The starting design is a helical minibinder of 86 residues, modelled against a cupin domain-containing protein from an unclassified Methylobacterium. All structures and effects on binding described here come from computation, and however reasonable they look, none has been measured.

Target sequence: MAVVPDGASASYEPGPPNLPKGTPLSQVASDLSKPGLFVLRVKVPAGTVIAPQTHSKPGTLTILSASISQAHGRTLDTTNGTVLKTGDFVDLLEDMSHSLWTTDEPAELQVSGSGPFRLNLINPADDSSRRAGGPG

Starting design: GRIVFKTAADLFTAIAMVATGEIDDPEDARLVLRGLERAFDRGVLTARIAIRFLRELERHGRRTNPELARAFLRARRRVEREDARR

Predicted starting complex, target first:
């Protein structure tokens, strides 16, 4: 049996609605909705911003082609990021807030992690990730 | 003669396939373990990431193949010991 799928032949589908449109996704191993390890790949077009987000489970982000910038924090600040290049990978810590963006070139990424794996967007209207509220 | 993963991405995929049972041949699982250990030994893989993978492999092995589970456990203990020295 084939041990590892060829990345060039991976089957891609439209990504979930909480990712920017035009970011196709391939579930290369297992399924991000199930318990246990999974691997997915994502194509990120040039000029794309993936808004600040957290994950409820840890994972690993690996750069398959070109480059993408990453910055930590709950607000988007594209002036203060680290450029991740092909072959680099970084640890995605549980509940860490980060954002990612491309500039002139598209990038391909691989995310591995433990499922169920969710992208919890922090949006500007919800500045601090809504919590079960205190009384106003 | 040894199988070498060309990229970290391929290694991570193979690890996940063992942990989920998509790779169920014990010899293939041992090759994947060797790849993980080599990546850690060469500094490519941090202890935190290696331990996280090994815990998932142990969990799967305990349900399916006790000898593999023990191999994964031994590897995790070794990574933990190496990490504690730093």
């Amino acid at each position: 049996m084939a041990v590892v799928p060829d990345g060039a032949s991976a089957s891609y589908e439209p990504g979930p609605p909480n990712l920017p449109k035009g970011t196709p996704l391939s579930q290369v191993a297992s399924d991000l909705s199930k318990p246990g390890l999974f691997v997915l790949r994502v194509k990120v077009p040039a000029g794309t911003v993936i808004a600040p987000q957290t994950h409820s489970k840890p994972g690993t982000l690996t750069i398959l082609s070109a480059s993408i910038s990453q910055a930590h924090g709950r607000t988007l600040d594209t002036t203060n990021g680290t450029v991740l290049k092909t072959g680099d990978f970084v640890d995605l810590l549980e509940d860490m807030s980060h954002s990612l963006w491309t500039t002139d070139e598209p990038a391909e990424l691989q995310v591995s992690g433990s499922g169920p794996f969710r992208l919890n967007l922090i949006n500007p209207a919800d500045d601090s990730s809504r919590r079960a509220g205190g009384p106003g | 003669g040894r199988i070498v993963f060309k990229t970290a991405a391929d290694l991570f995929t193979a690890i996940a396939m063992v942990a989920t049972g998509e790779i169920d041949d014990p010899e293939d699982a041992r090759l994947v373990l060797r790849g993980l250990e080599r990546a850690f030994d060469r500094g490519v893989l941090t202890a935190r990431i290696a331990i996280r993978f090994l815990r998932e492999l142990e969990r799967h092995g305990r349900r399916t193949n006790p000898e593999l589970a023990r191999a994964f456990l031994r590897a995790r203990r070794r990574v933990e010991r190496e990490d504690a020295r730093r």

The binder rests its first and third helices on the target's strands. Its Ala8, Phe12, Val44, Leu45 and Ile49 gather around target Phe89, while its Ala16, Ala19, Phe53 and Glu56 lie against target Leu37. Binder Arg48 and Arg52 both form salt bridges with target Asp91.

## Design 1: position 52

With glutamine in place of the binder's Arg52, the design is inferior to the start by the score. In helix 3, arginine touches target Pro58, hydrogen-bonds to the Gly59 backbone and pairs with Asp91. The shorter, neutral glutamine trades all this for a hydrogen bond to Ser114, probably a poor exchange. Three binder residues also lose contact with target Phe89, though new contacts form elsewhere.

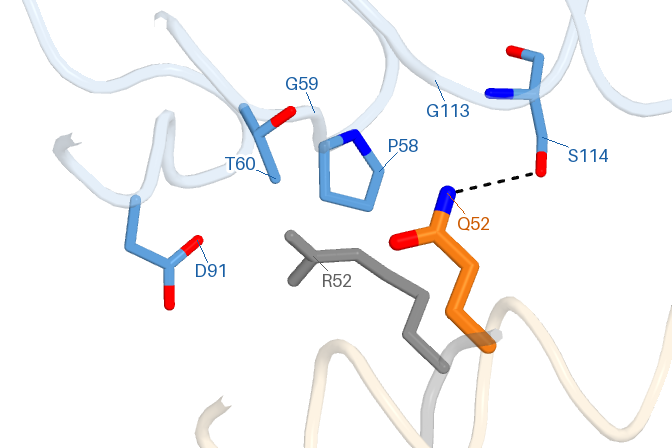
Glutamine (new side chain, orange) in place of Arg52 (old, gray), with target Pro58, Gly59, Asp91 and Ser114 in blue. These views use one predicted model apiece and draw its polar contacts as dashes; the description keeps to bonds found in a majority of the models.

## Design 2: position 53

Isoleucine in place of binder Phe53 is inferior to the start. The ring packs against target Leu37, whereas isoleucine finds no lasting partner, presumably because it cannot reach as far from helix 3.

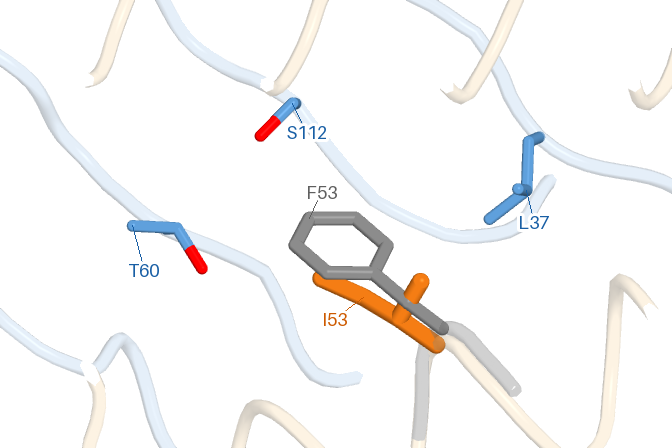
Isoleucine in place of Phe53, near target Leu37, Thr60 and Ser112.

## Design 3: positions 45 and 52

Phenylalanine in place of binder Leu45, together with lysine in place of Arg52, gives a far inferior design. The original residues contact target Phe89 and the Asp91 region, respectively. The new complex cannot be placed reliably, so its contacts offer no explanation.

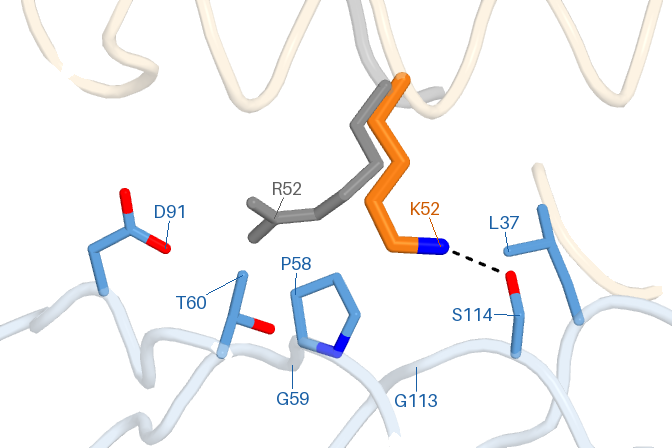
Lysine in place of Arg52, near target Pro58, Gly59 and Asp91.

## Design 4: position 8

Valine in place of binder Ala8 is superior by the score, and this design becomes the running best. Both residues touch target Phe89 from helix 1, but valine's extra methyl groups plausibly cover the ring better. Binder Ile3 and Ile49 also gain contacts with target Ala2 and Thr60, respectively.

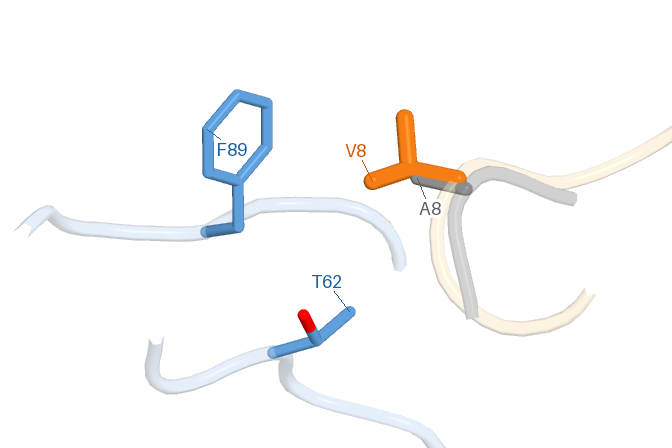
Valine in place of Ala8, beside target Thr62 and Phe89.

## Design 5: positions 10 and 52

Asparagine in place of binder Asp10 and methionine in place of Arg52 leave the design far inferior to the running best. Position 10 goes from packing against target Val4 to grazing it. Methionine touches target Pro58 and Gly113 but cannot supply arginine's salt bridge or hydrogen bond. Either mutation could contribute.

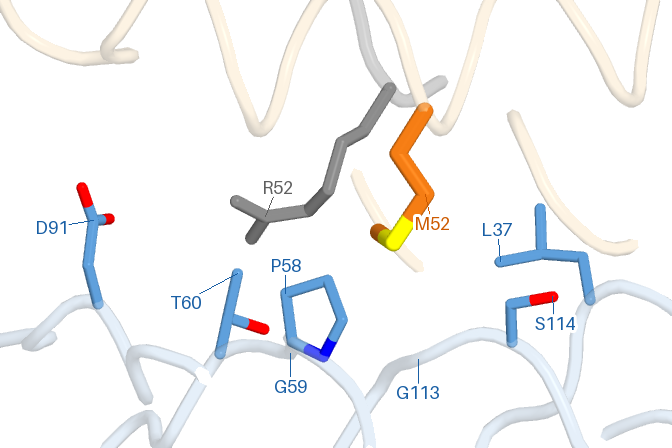
Methionine in place of Arg52, near target Pro58, Asp91 and Gly113.

## Design 6: position 12

With valine in place of binder Phe12, the design is superior and takes over as the running best. Valine gives up target Thr60 but keeps Phe89. Binder Ala9 gains target Thr62, while binder Asp28 loses target Ala2. The smaller side chain may let helix 1 settle more comfortably on the strands.

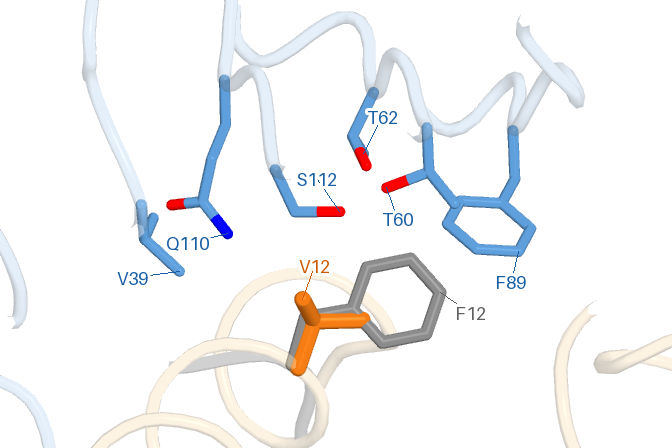
Valine in place of Phe12, near target Thr60, Thr62 and Phe89.

## Design 7: position 19

Leucine in place of binder Ala19 proves inferior by the score. Both residues meet target Leu37 from helix 1, so the added bulk brings no new partner. The contacts do not explain the decline.

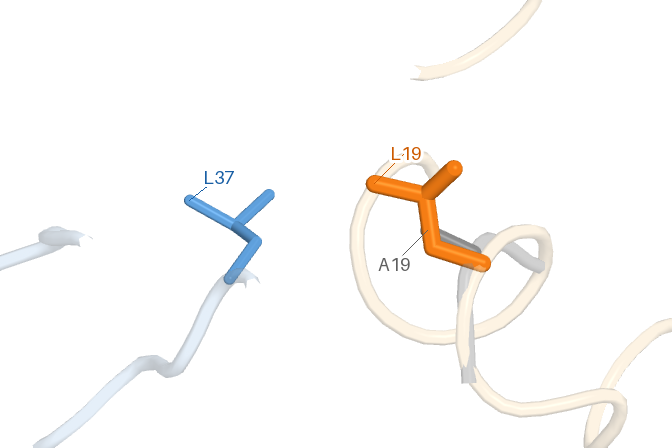
Leucine in place of Ala19, beside target Leu37.

## Design 8: position 9

The design with tyrosine in place of binder Ala9 is inferior to the running best. Tyrosine keeps alanine's contact with target Thr62 and its backbone hydrogen bond to Gln110, and adds packing against Arg41, Leu64 and Gln110. Broader contact does not help here, perhaps because the ring is costly to accommodate.

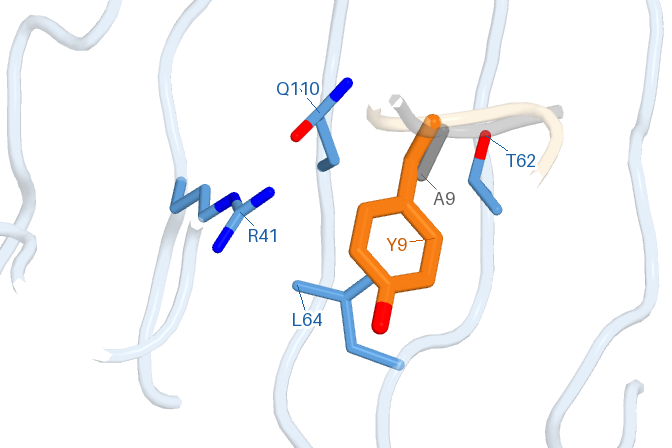
Tyrosine in place of Ala9, among target Arg41, Thr62, Leu64 and Gln110.

## Design 9: position 12

Leucine in place of binder Val12 is inferior by the score. Contact with target Phe89 persists, but binder Thr13 loses target Val4 and binder Thr20 loses target Ser30. As with phenylalanine, a side chain larger than valine may disturb the seating of helix 1.

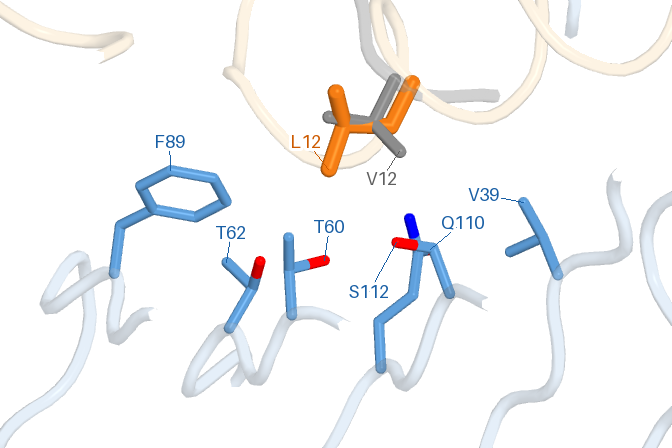
Leucine in place of Val12, near target Thr60, Thr62 and Phe89.

## Design 10: position 49

Tryptophan in place of binder Ile49 yields an inferior design. It retains target Thr60, Phe89 and Asp91, reaches Pro58 and Gly59, and hydrogen-bonds to Asp91. However, binder Arg52 loses its bond to the Gly59 backbone, and binder Val12 and Thr20 lose target Phe89 and Ser30. The large ring appears to gain at its neighbours' expense.

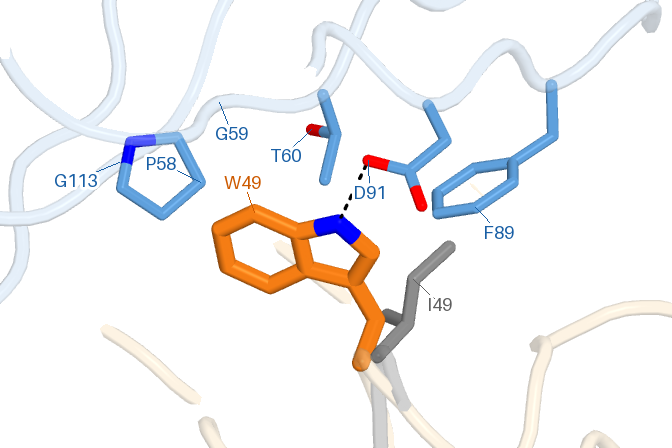
Tryptophan in place of Ile49, near target Pro58, Gly59, Thr60, Phe89 and Asp91.

## Design 11: positions 4 and 22

Isoleucine in place of binder Val4, with serine in place of Glu22, is about level with the running best and is not kept. These loop positions lose a glancing contact with target Met1 and a hydrogen bond to the Ser30 backbone, respectively. Neither interaction seems essential.

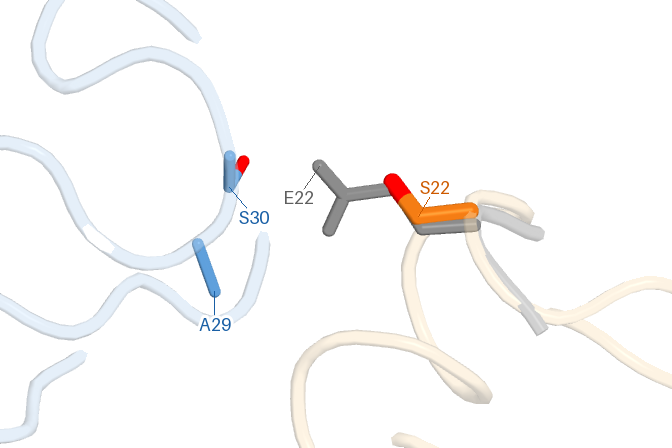
Serine in place of Glu22, near target Ala29 and Ser30.

## Design 12: position 8

By the score, phenylalanine in place of binder Val8 is inferior. It still meets target Phe89, but binder Val12 no longer does, which suggests that the bulky ring keeps its neighbour from this shared partner.

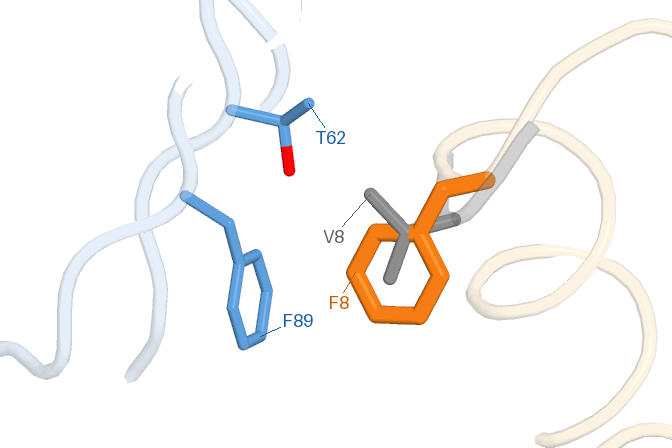
Phenylalanine in place of Val8, beside target Thr62 and Phe89.

## Design 13: position 52

Lysine in place of binder Arg52, now on its own, is inferior to the running best. Like glutamine, it hydrogen-bonds to target Ser114 and abandons Pro58, Gly59 and Asp91. Positive charge alone seems insufficient, since arginine's branched tip can engage an acid and a backbone oxygen together.

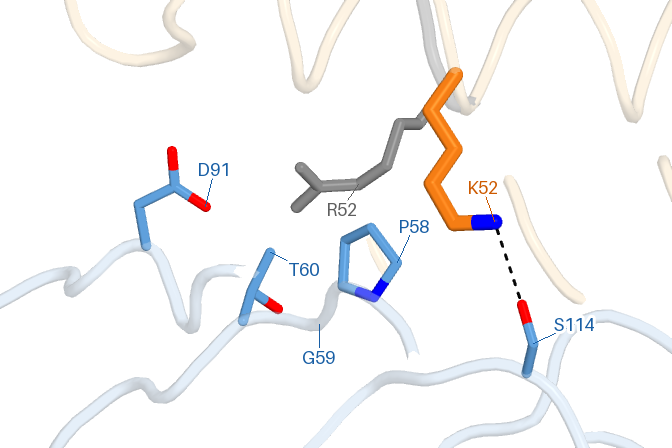
Lysine in place of Arg52, near target Gly59, Asp91 and Ser114.

## Design 14: positions 53 and 56

Methionine in place of binder Phe53 and aspartate in place of Glu56 make an inferior pair. Both original residues pack against target Leu37, and glutamate also hydrogen-bonds to Ser114. Methionine only brushes Thr60 and Ser112, while the shorter aspartate just grazes Leu37. Helix 3 probably loses support here, though the two effects cannot be separated.

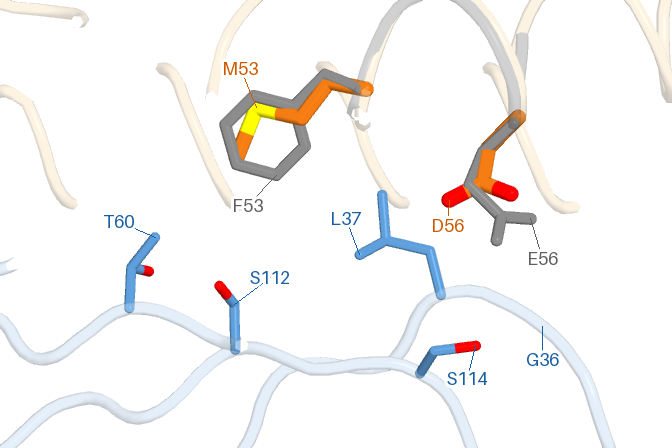
Methionine in place of Phe53 and aspartate in place of Glu56, near target Leu37, Thr60, Ser112 and Ser114.

## Design 15: positions 4 and 16

Arginine in place of binder Val4, combined with valine in place of Ala16, is superior by the score, and both mutations pass into the running best. Arginine has no persistent target contact, where valine grazed Met1. Position 16 extends its packing from target Leu37 to Phe38 and Val39, and binder Glu22 gains target Ala29. Better hydrophobic filling is a plausible cause, but neither mutation is tested alone.

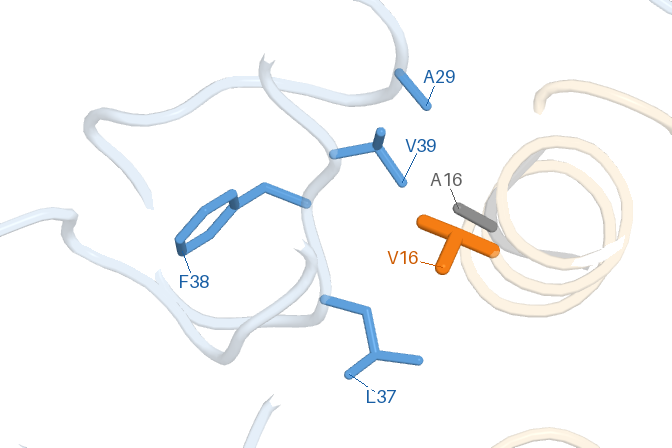
Valine in place of Ala16, near target Ala29, Leu37, Phe38 and Val39.

## Design 16: positions 52 and 53

With methionine in place of binder Arg52 and histidine in place of Phe53, the design is far inferior. Methionine keeps only target Pro58. Phenylalanine rests on target Thr60 in the running best, whereas histidine merely skims Leu37. Binder Thr46 gains a hydrogen bond to target Asp91, but binder Ile49 loses Phe89. The combined loss of polar and hydrophobic contacts probably accounts for the drop.

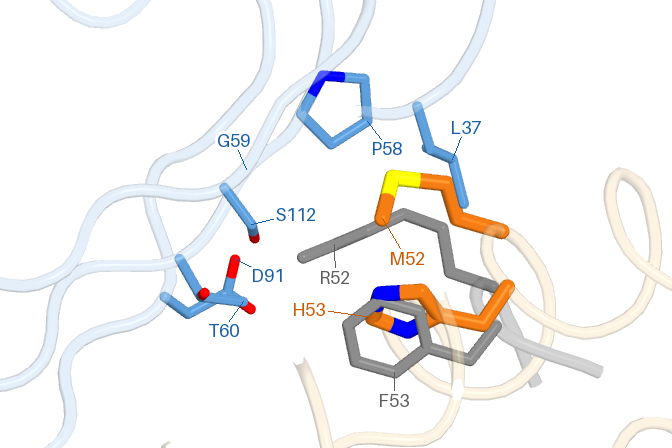
Methionine in place of Arg52 and histidine in place of Phe53, near target Leu37, Pro58, Thr60 and Asp91.

## Design 17: position 8

Asparagine in place of binder Val8 is inferior to the running best. It remains against target Phe89, but a polar amide is likely a poorer match for that ring than valine's hydrocarbon.

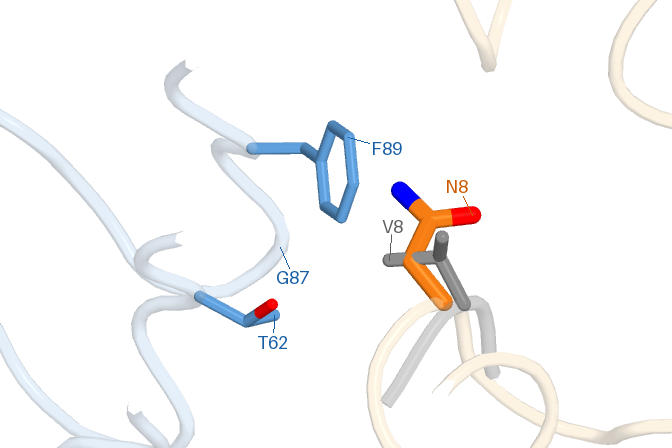
Asparagine in place of Val8, near target Thr62, Gly87 and Phe89.

## Design 18: position 31

Isoleucine in place of binder Leu31 leaves the score essentially unchanged and is not kept. Neither residue holds a contact with the target from helix 2, and a new hydrogen bond from binder Asp28 to the target Met1 backbone brings no evident benefit.

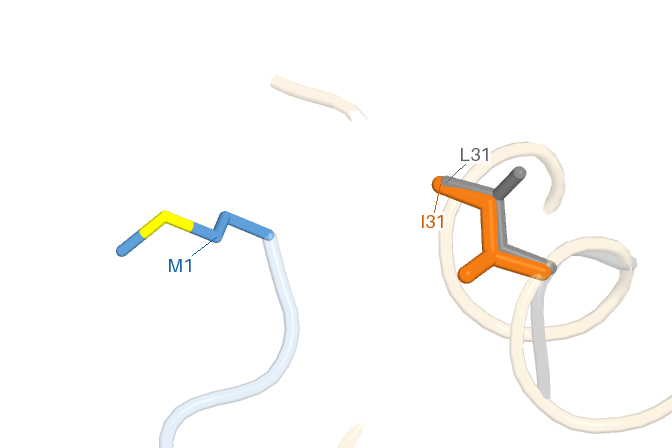
Isoleucine in place of Leu31, with target Met1.

## The final design and the target's preferences

Design 15 is the overall best, far superior to the start by the score, with a confidently predicted interface. It differs from the start at Arg4, Val8, Val12 and Val16.

Final design: GRIRFKTVADLVTAIVMVATGEIDDPEDARLVLRGLERAFDRGVLTARIAIRFLRELERHGRRTNPELARAFLRARRRVEREDARR

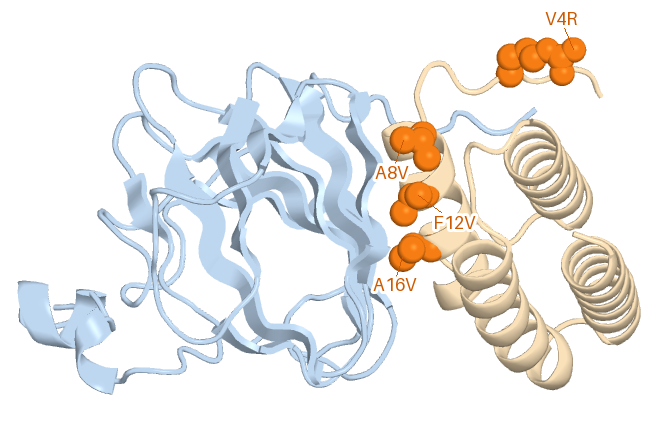
The final complex, with the target pale blue, the binder pale orange and the mutated side chains as orange spheres.

The predictions favor compact hydrophobic side chains along binder helix 1. Valine suits positions 8 and 12, which join Leu45 and Ile49 around target Phe89. Valine at 16, introduced alongside Arg4, covers target Leu37, Phe38 and Val39. Alanine is preferred over the larger residues tried at 9 and 19.

On helix 3, the predictions favor Arg52, which bridges target Asp91 and the Gly59 backbone while binder Arg48 also pairs with Asp91. They support keeping Ile49 and Phe53 against target Thr60 and, less certainly, Glu56 against target Leu37. They argue against replacing Arg52, even with lysine, against a polar residue at 8, and against large rings at 8, 9, 12 or 49, even where these touch more of the target.